Mutating a minibinder against a mycobacterial YCII-related protein

The target, a YCII-related domain-containing protein from Mycobacteriaceae: MTRYLIECTIDETRLELLAAKRAEHYEFLIAHRDQIVFGGPARAEEGGPPQTMVMVVEVASTQEARRFIADEPYNRSGSFSKVAVRPWSQVIPELTSRSLQTTLESARSAEGGSGE

The starting design, a 76-residue minibinder: GPEHREKLRQAFIEHIRASERGELTVPFTRRAVEETKAVLALAKREGATELELIKIRYLLAVAQQDLAGAEKRARQ

This is the structural model for those sequences.
């Protein structure tokens, strides 16, 4: 299982579709809750409409991540002008209690490299 | 800038915060709907662009959905 960042740019001229598909969107989120690590809308300003829908999902492949978003109701309605799907590496919060510390130790070893 | 922008911003900041906390009551959401309707009318009088009107209509639609949901929960 790998994590994928999904960024969906909302077409501002089609916000009525976003409103109309909102219930279906939340049904989709609930049905796929165990695949979604986190997500939510980013807005141009506090109190404004969504500008970008952002999610991190955990699935077996890029193809599965693309299938996931292809089935998503906002995307199916044509509400998005752009969809980007990219593998995503989680640095924080840590997946293990020592991931940050281990990486720091490695990076510090490289800085001092001539001493080894 | 135009008066409708500040009124909209204030109304929807509190609505979004209440939604994120799961605290959308009937009185709160009814007020949000009425305030957003008033903002839409003001924006039309101030000559807002079509794109701005689309954004206000979206926020009104969401507030109306949330009011209907709050009313349903209050009857249960």

The target site combined a helical stretch, including Leu15, Glu16, Leu18, Ala19 and Arg22, with loops carrying Glu12, Thr13, Arg43 and the run from Glu46 to Pro50. The binder's first helix lay against Arg43, Glu46 and Gly47, while its third helix covered the helical stretch, Glu12 and the two prolines. All structures and binding effects described here were computed, and none was measured. Each mutant was built on the current lead, initially the starting design, and compared with it.

Changing Ile13 to Val, in the binder's first helix, was predicted to be harmless but no help. Both side chains packed against the target's Glu46, so the extra carbon of isoleucine seemed dispensable. The lead kept Ile13.

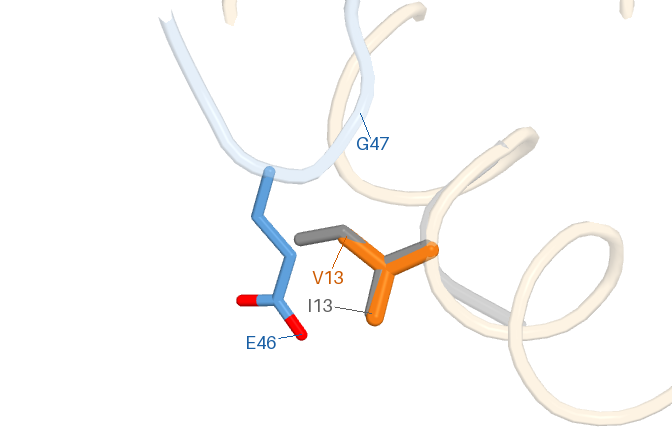
Ile13 to Val beside Glu46 and Gly47, with the old side chain gray, the new one orange and target residues blue. Only one of the repeated predictions is pictured each time, with dashes for its possible hydrogen bonds; a bond that most other predictions lack is treated as absent in the text.

A mutant combining Phe12 to Leu, Leu51 to Lys and Gln65 to Glu was predicted to bind far more weakly. Leu12 still touched the target's Gly47, and Lys51 traded packing on target Glu12 for a salt bridge. Glu65 paired with target Arg22 but lost the glutamine's hydrogen bond to the Ala19 backbone. Exposed salt bridges may repay little of the cost of shedding water, though no single mutation could be blamed.

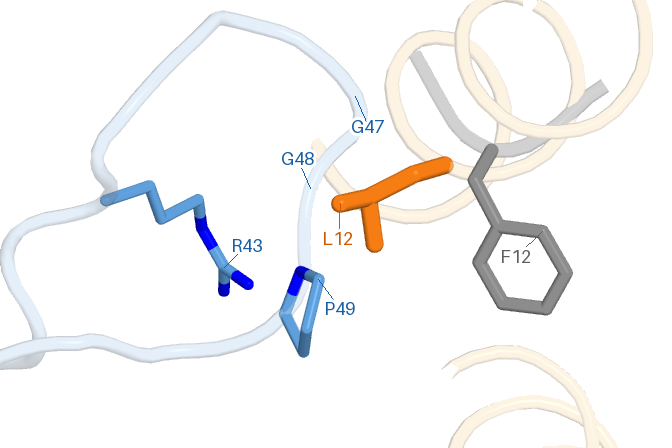
Phe12 to Leu near the target's Arg43, Gly47, Gly48 and Pro49.

With Val62 to Pro, the modelled interface deteriorated severely. Valine had rested against the target's Arg22, and the mutant could not be placed reliably on the target. Proline lacks a backbone amide hydrogen and probably disrupted the third helix.

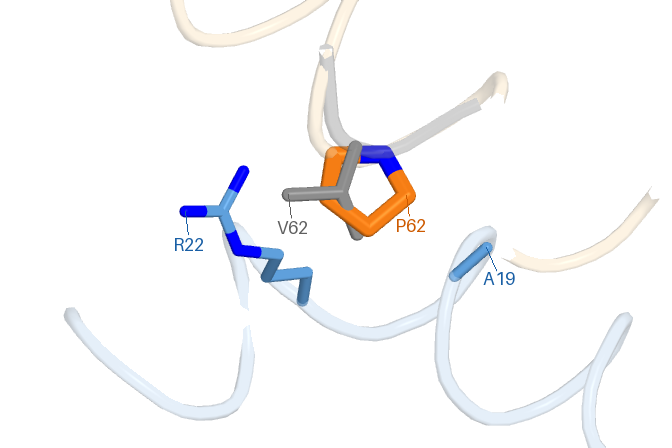
Val62 to Pro, overlaid on the earlier design's pose, with target Ala19 and Arg22.

Ile13 to Arg, Arg17 to Lys and Tyr58 to Lys together gave a large predicted loss, leaving no convincing binding mode. Ile13 had packed on the target's Glu46 and Arg17 had formed a salt bridge with it, while Tyr58 had lain among target Leu15, Leu18, Ala19, Pro49 and Pro50. Putting a charge into that nonpolar patch was a plausible culprit, but the effects were not separable.

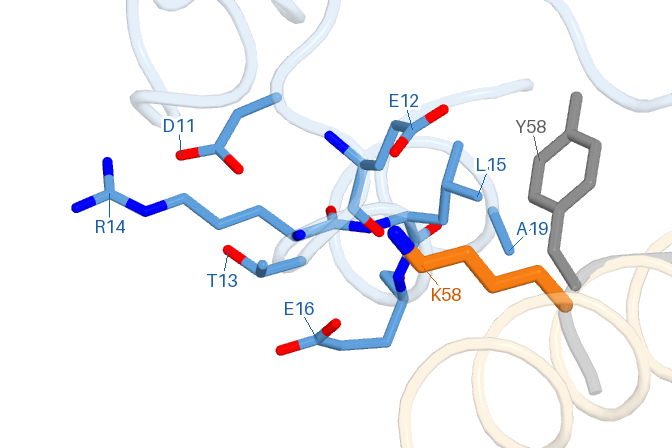
Tyr58 to Lys, superimposed on the earlier pose, near target residues including Leu15, Glu16 and Ala19.

The Leu51 to Phe mutant was expected to be a weaker binder. Leucine, in the third helix, had packed against the target's Glu12, whereas the ring only grazed it. In this setting the larger side chain apparently found no snug fit.

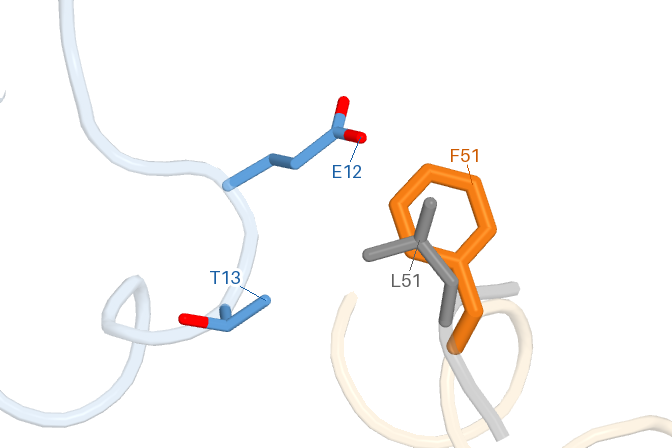
Leu51 to Phe beside the target's Glu12 and Thr13.

Replacing Tyr58 with Leu was predicted to be very harmful, and the binder's position became uncertain. Leucine is hydrophobic too, so greasiness alone was evidently insufficient. It probably could not span the gap from the target's Leu15 and Ala19 to Pro49 and Pro50 as the flat ring had.

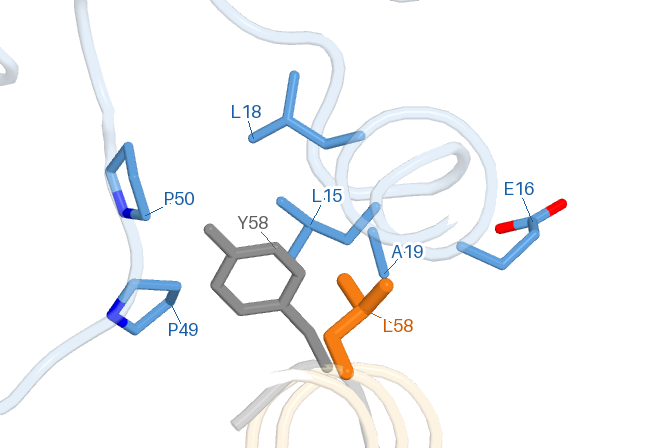
Tyr58 to Leu, set on the earlier pose, amid target Leu15, Leu18, Ala19, Pro49 and Pro50.

When Thr25 to Asp, Leu51 to Phe and Val62 to Ile were made together, the modelled interface improved. Phe51 now packed on both Glu12 and Thr13 of the target, and the longer Ile62 reached Ala19 as well as Arg22. Binder position 25, in a loop, made no lasting target contact before or after. Since Phe51 alone had been unfavorable, the gain presumably depended on one or both of its companions. This mutant became the current lead, with all three mutations carried forward.

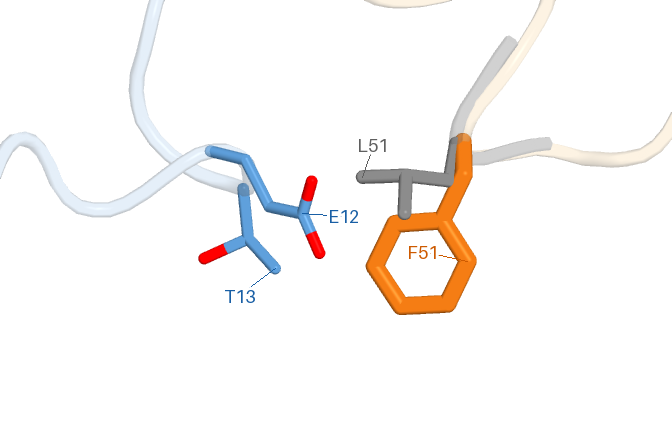
Leu51 to Phe, in the triple mutant, next to target Glu12 and Thr13.

Ile54 to Phe was predicted to weaken binding sharply. In the lead's third helix, isoleucine fitted against the target's Thr13 and Leu15, and with phenylalanine no dependable pose emerged. The rigid ring was probably too bulky for that space.

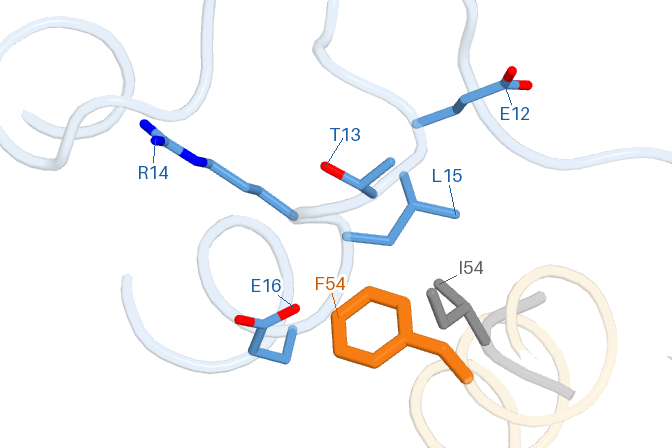
Ile54 to Phe, placed on the earlier pose, alongside target residues Glu12 through Glu16.

Combining Phe12 to Leu, Gln65 to Asn and Asp66 to Phe produced a much weaker predicted binder, with no settled position on the target. The lead's Phe12 had covered target Gly47, Gly48 and Pro49, where the glycines leave backbone accessible to a flat ring. Gln65 had hydrogen-bonded to the target's Ala19 backbone and Arg22, and Asp66 had formed a salt bridge with that arginine. Shortening the amide, removing the charge or losing the ring could each have contributed.

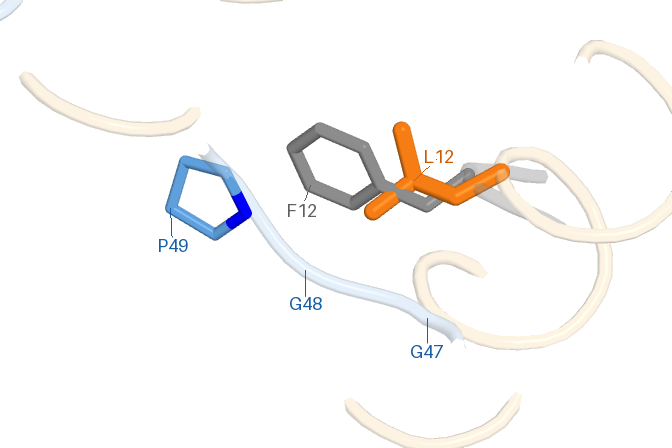
Phe12 to Leu, overlaid on the earlier pose, with target Gly47, Gly48 and Pro49.

A mutant carrying Arg9 to Val, Phe51 to Tyr and Gln65 to Asn was predicted to bind more weakly. Val9 scarcely reached the target's Gly47, on which arginine had packed, and Tyr51 kept target Thr13 but let go of Glu12. Asn65, seemingly too short for the glutamine's hydrogen bonds, just brushed Ala19. The binder's Arg57 gained packing on target Glu16, which apparently did not compensate.

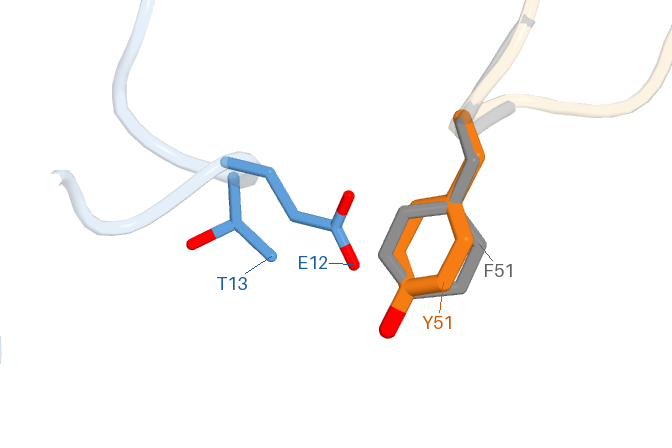
Phe51 to Tyr near the target's Glu12 and Thr13.

Reversing a charge, Lys55 to Glu, brought a large predicted loss and left the pose unresolved. In the current lead this third-helix lysine packed on the target's Pro49, and in the starting design it had also formed a salt bridge with Glu12. Glutamate offers a shorter nonpolar stem and might be repelled by that nearby acid.

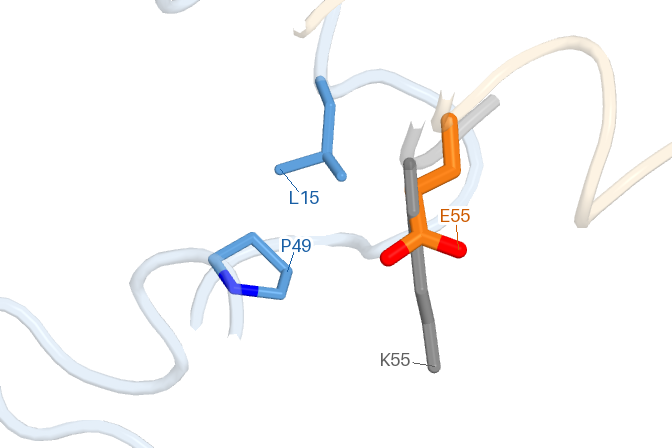
Lys55 to Glu, superimposed on the earlier pose, with target Leu15 and Pro49.

The modelled interface deteriorated greatly with Arg9 to Gln, Ile54 to Ser and Tyr58 to Thr, and no reliable complex was found. Arg9 had touched the target's Gly47, while Ile54 and Tyr58 had both packed around its Leu15. Small polar side chains would leave that hydrophobic surface poorly covered, a likely cause, although the mutations were not tested apart.

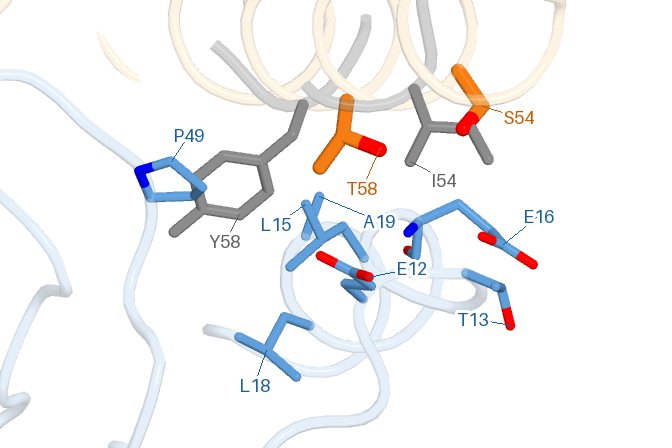
Tyr58 to Thr and Ile54 to Ser, set on the earlier pose, near target residues including Thr13, Leu15, Ala19 and Pro49.

Ile13 to Phe was expected to make a far weaker binder. The ring kept the contact with target Glu46 but lost Gly47. Nearby, the binder's Arg9 also left Gly47 and Phe12 came away from Gly48 and Pro49, although Lys55 regained its salt bridge with target Glu12. Given that valine had been tolerated earlier, the extra bulk probably pushed the first helix off the loop.

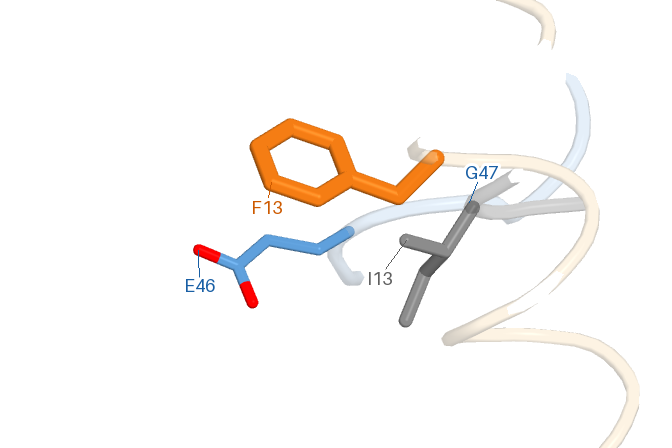
Ile13 to Phe beside the target's Glu46 and Gly47.

Exchanging Lys55 for His was predicted to be strongly harmful, with no trustworthy placement of the binder. Histidine is mostly neutral, so repulsion could hardly account for both substitutions here. More likely the position needed lysine's long, flexible stem against target Pro49, its positive charge, or both.

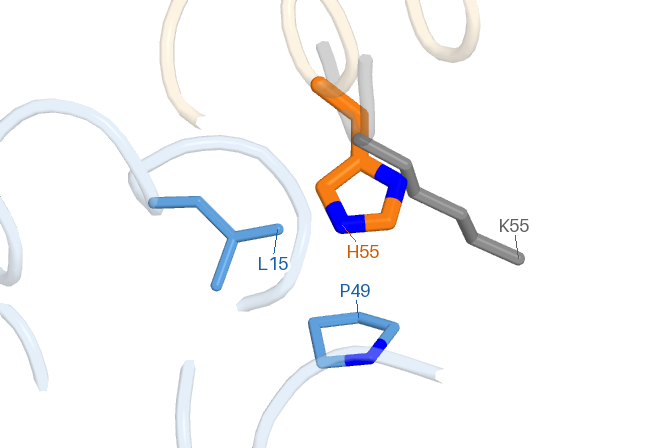
Lys55 to His, placed on the earlier pose, with target Leu15 and Pro49.

For Tyr58 to Trp, predicted binding fell steeply and the binder no longer had a well-defined pose. Tryptophan preserved aromatic character, but its double ring may not have fitted between the target's helix and prolines. Together with the leucine result, this suggested that tyrosine's particular shape, and perhaps its hydroxyl, mattered.

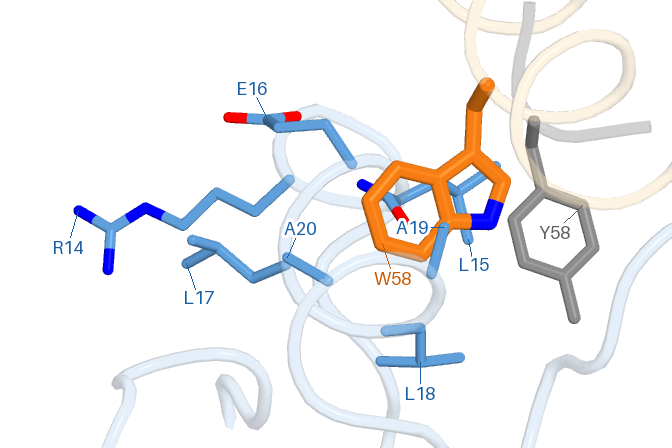
Tyr58 to Trp, overlaid on the earlier pose, against target residues Arg14 through Ala20.

The Val39 to Ile mutant was predicted to bind more tightly. Neither side chain, in the binder's second helix, made steady contact with the target, but the binder's Arg57 gained packing on target Glu16 and in this model formed a salt bridge with it. A small change in packing between the binder's helices is conceivable, though the contacts did not establish the cause. Ile39 was carried forward in the new lead.

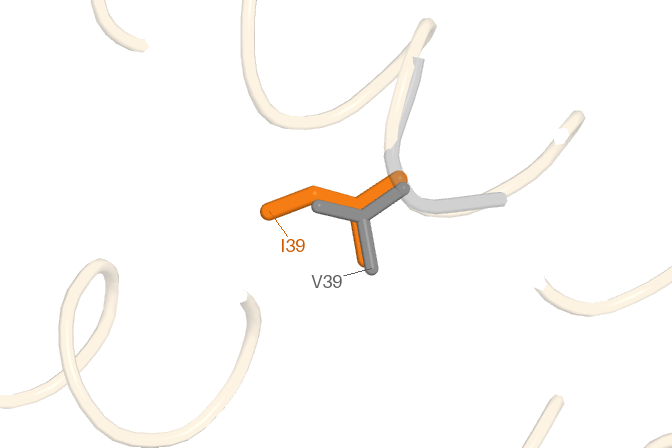
Val39 to Ile, with no target residue close enough to be drawn.

Turning Arg57 to Gln caused a large predicted loss, and the complex could not be modelled with confidence. Arginine had supplied both packing and a salt bridge to the target's Glu16. The shorter, neutral glutamine could not provide that charge pairing, which probably mattered.

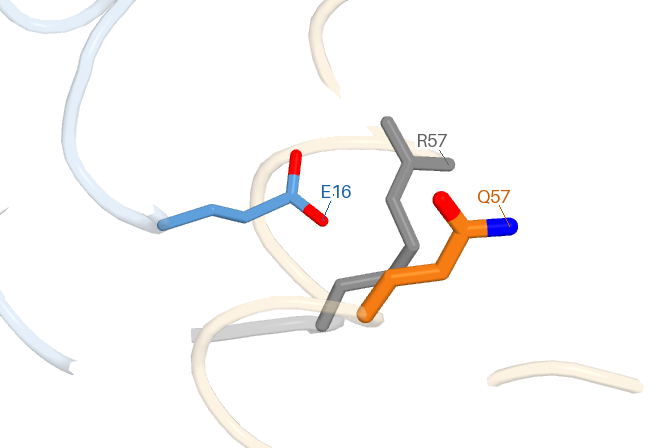
Arg57 to Gln, superimposed on the earlier pose, next to target Glu16.

With Arg9 to Ala, Phe12 to Ile and Ile54 to Gln, the design was expected to bind much more weakly. Ala9 lost the target's Gly47, and Ile12 kept Gly47 but not Gly48 or Pro49. Gln54 gave up target Thr13 and only skimmed Leu15. The binder's Phe51 also left Thr13 and Arg57 left Glu16, suggesting that the combination loosened both contacting helices.

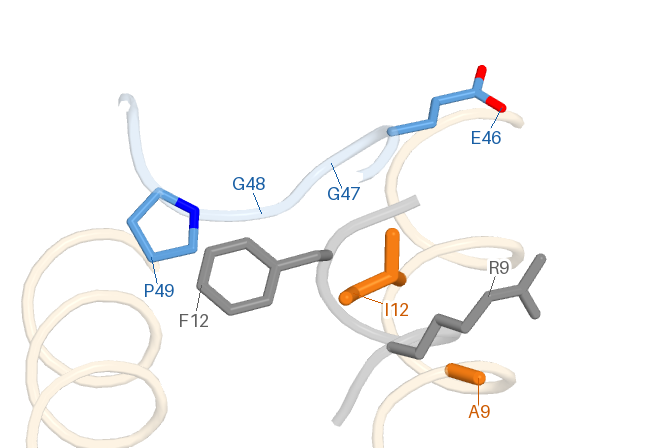
Phe12 to Ile and Arg9 to Ala near target residues Glu46 through Pro49.

The best design overall was therefore the lead carrying Thr25 to Asp, Val39 to Ile, Leu51 to Phe and Val62 to Ile. It was predicted to bind more tightly than the starting design, through a confidently modelled interface.

Its sequence: GPEHREKLRQAFIEHIRASERGELDVPFTRRAVEETKAILALAKREGATEFELIKIRYLLAIAQQDLAGAEKRARQ

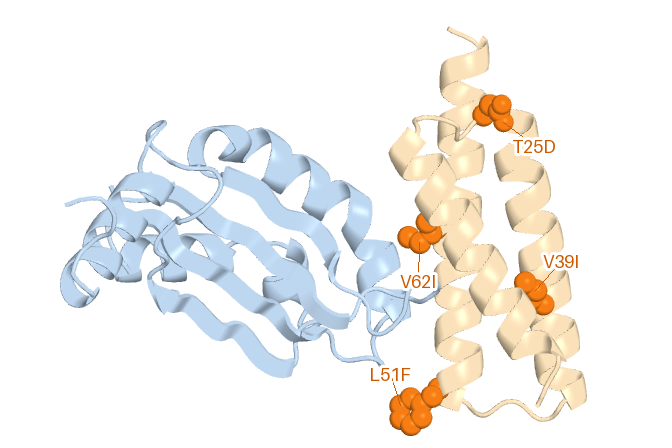
The final complex, with the target pale blue, the binder pale orange and side chains that differ from the start as orange spheres.

For this target, the predictions favored a closely fitted nonpolar core on the binder's third helix: Tyr58 between the target's Leu15, Ala19 and prolines, Ile54 against Thr13 and Leu15, and Lys55 along Pro49. Around it they favored Arg57 facing target Glu16 and Ile62 against Ala19 and Arg22, with Phe51 on Glu12 and Thr13 only in the company of Asp25 and Ile62. Away from the interface, Ile39 was preferred to valine.

On the first helix, the models favored a compact branched residue at position 13 against target Glu46. The best design also retained Phe12 and Arg9 on the glycine loop, Ile16 on Arg43, Arg17 paired with Glu46, and Gln65 and Asp66 engaging Arg22, though none of these binder residues was tested alone. The predictions argued against bulky rings at 13 and 54, smaller or larger replacements for Tyr58, loss of the basic side chains at 55 and 57, and proline within the third helix.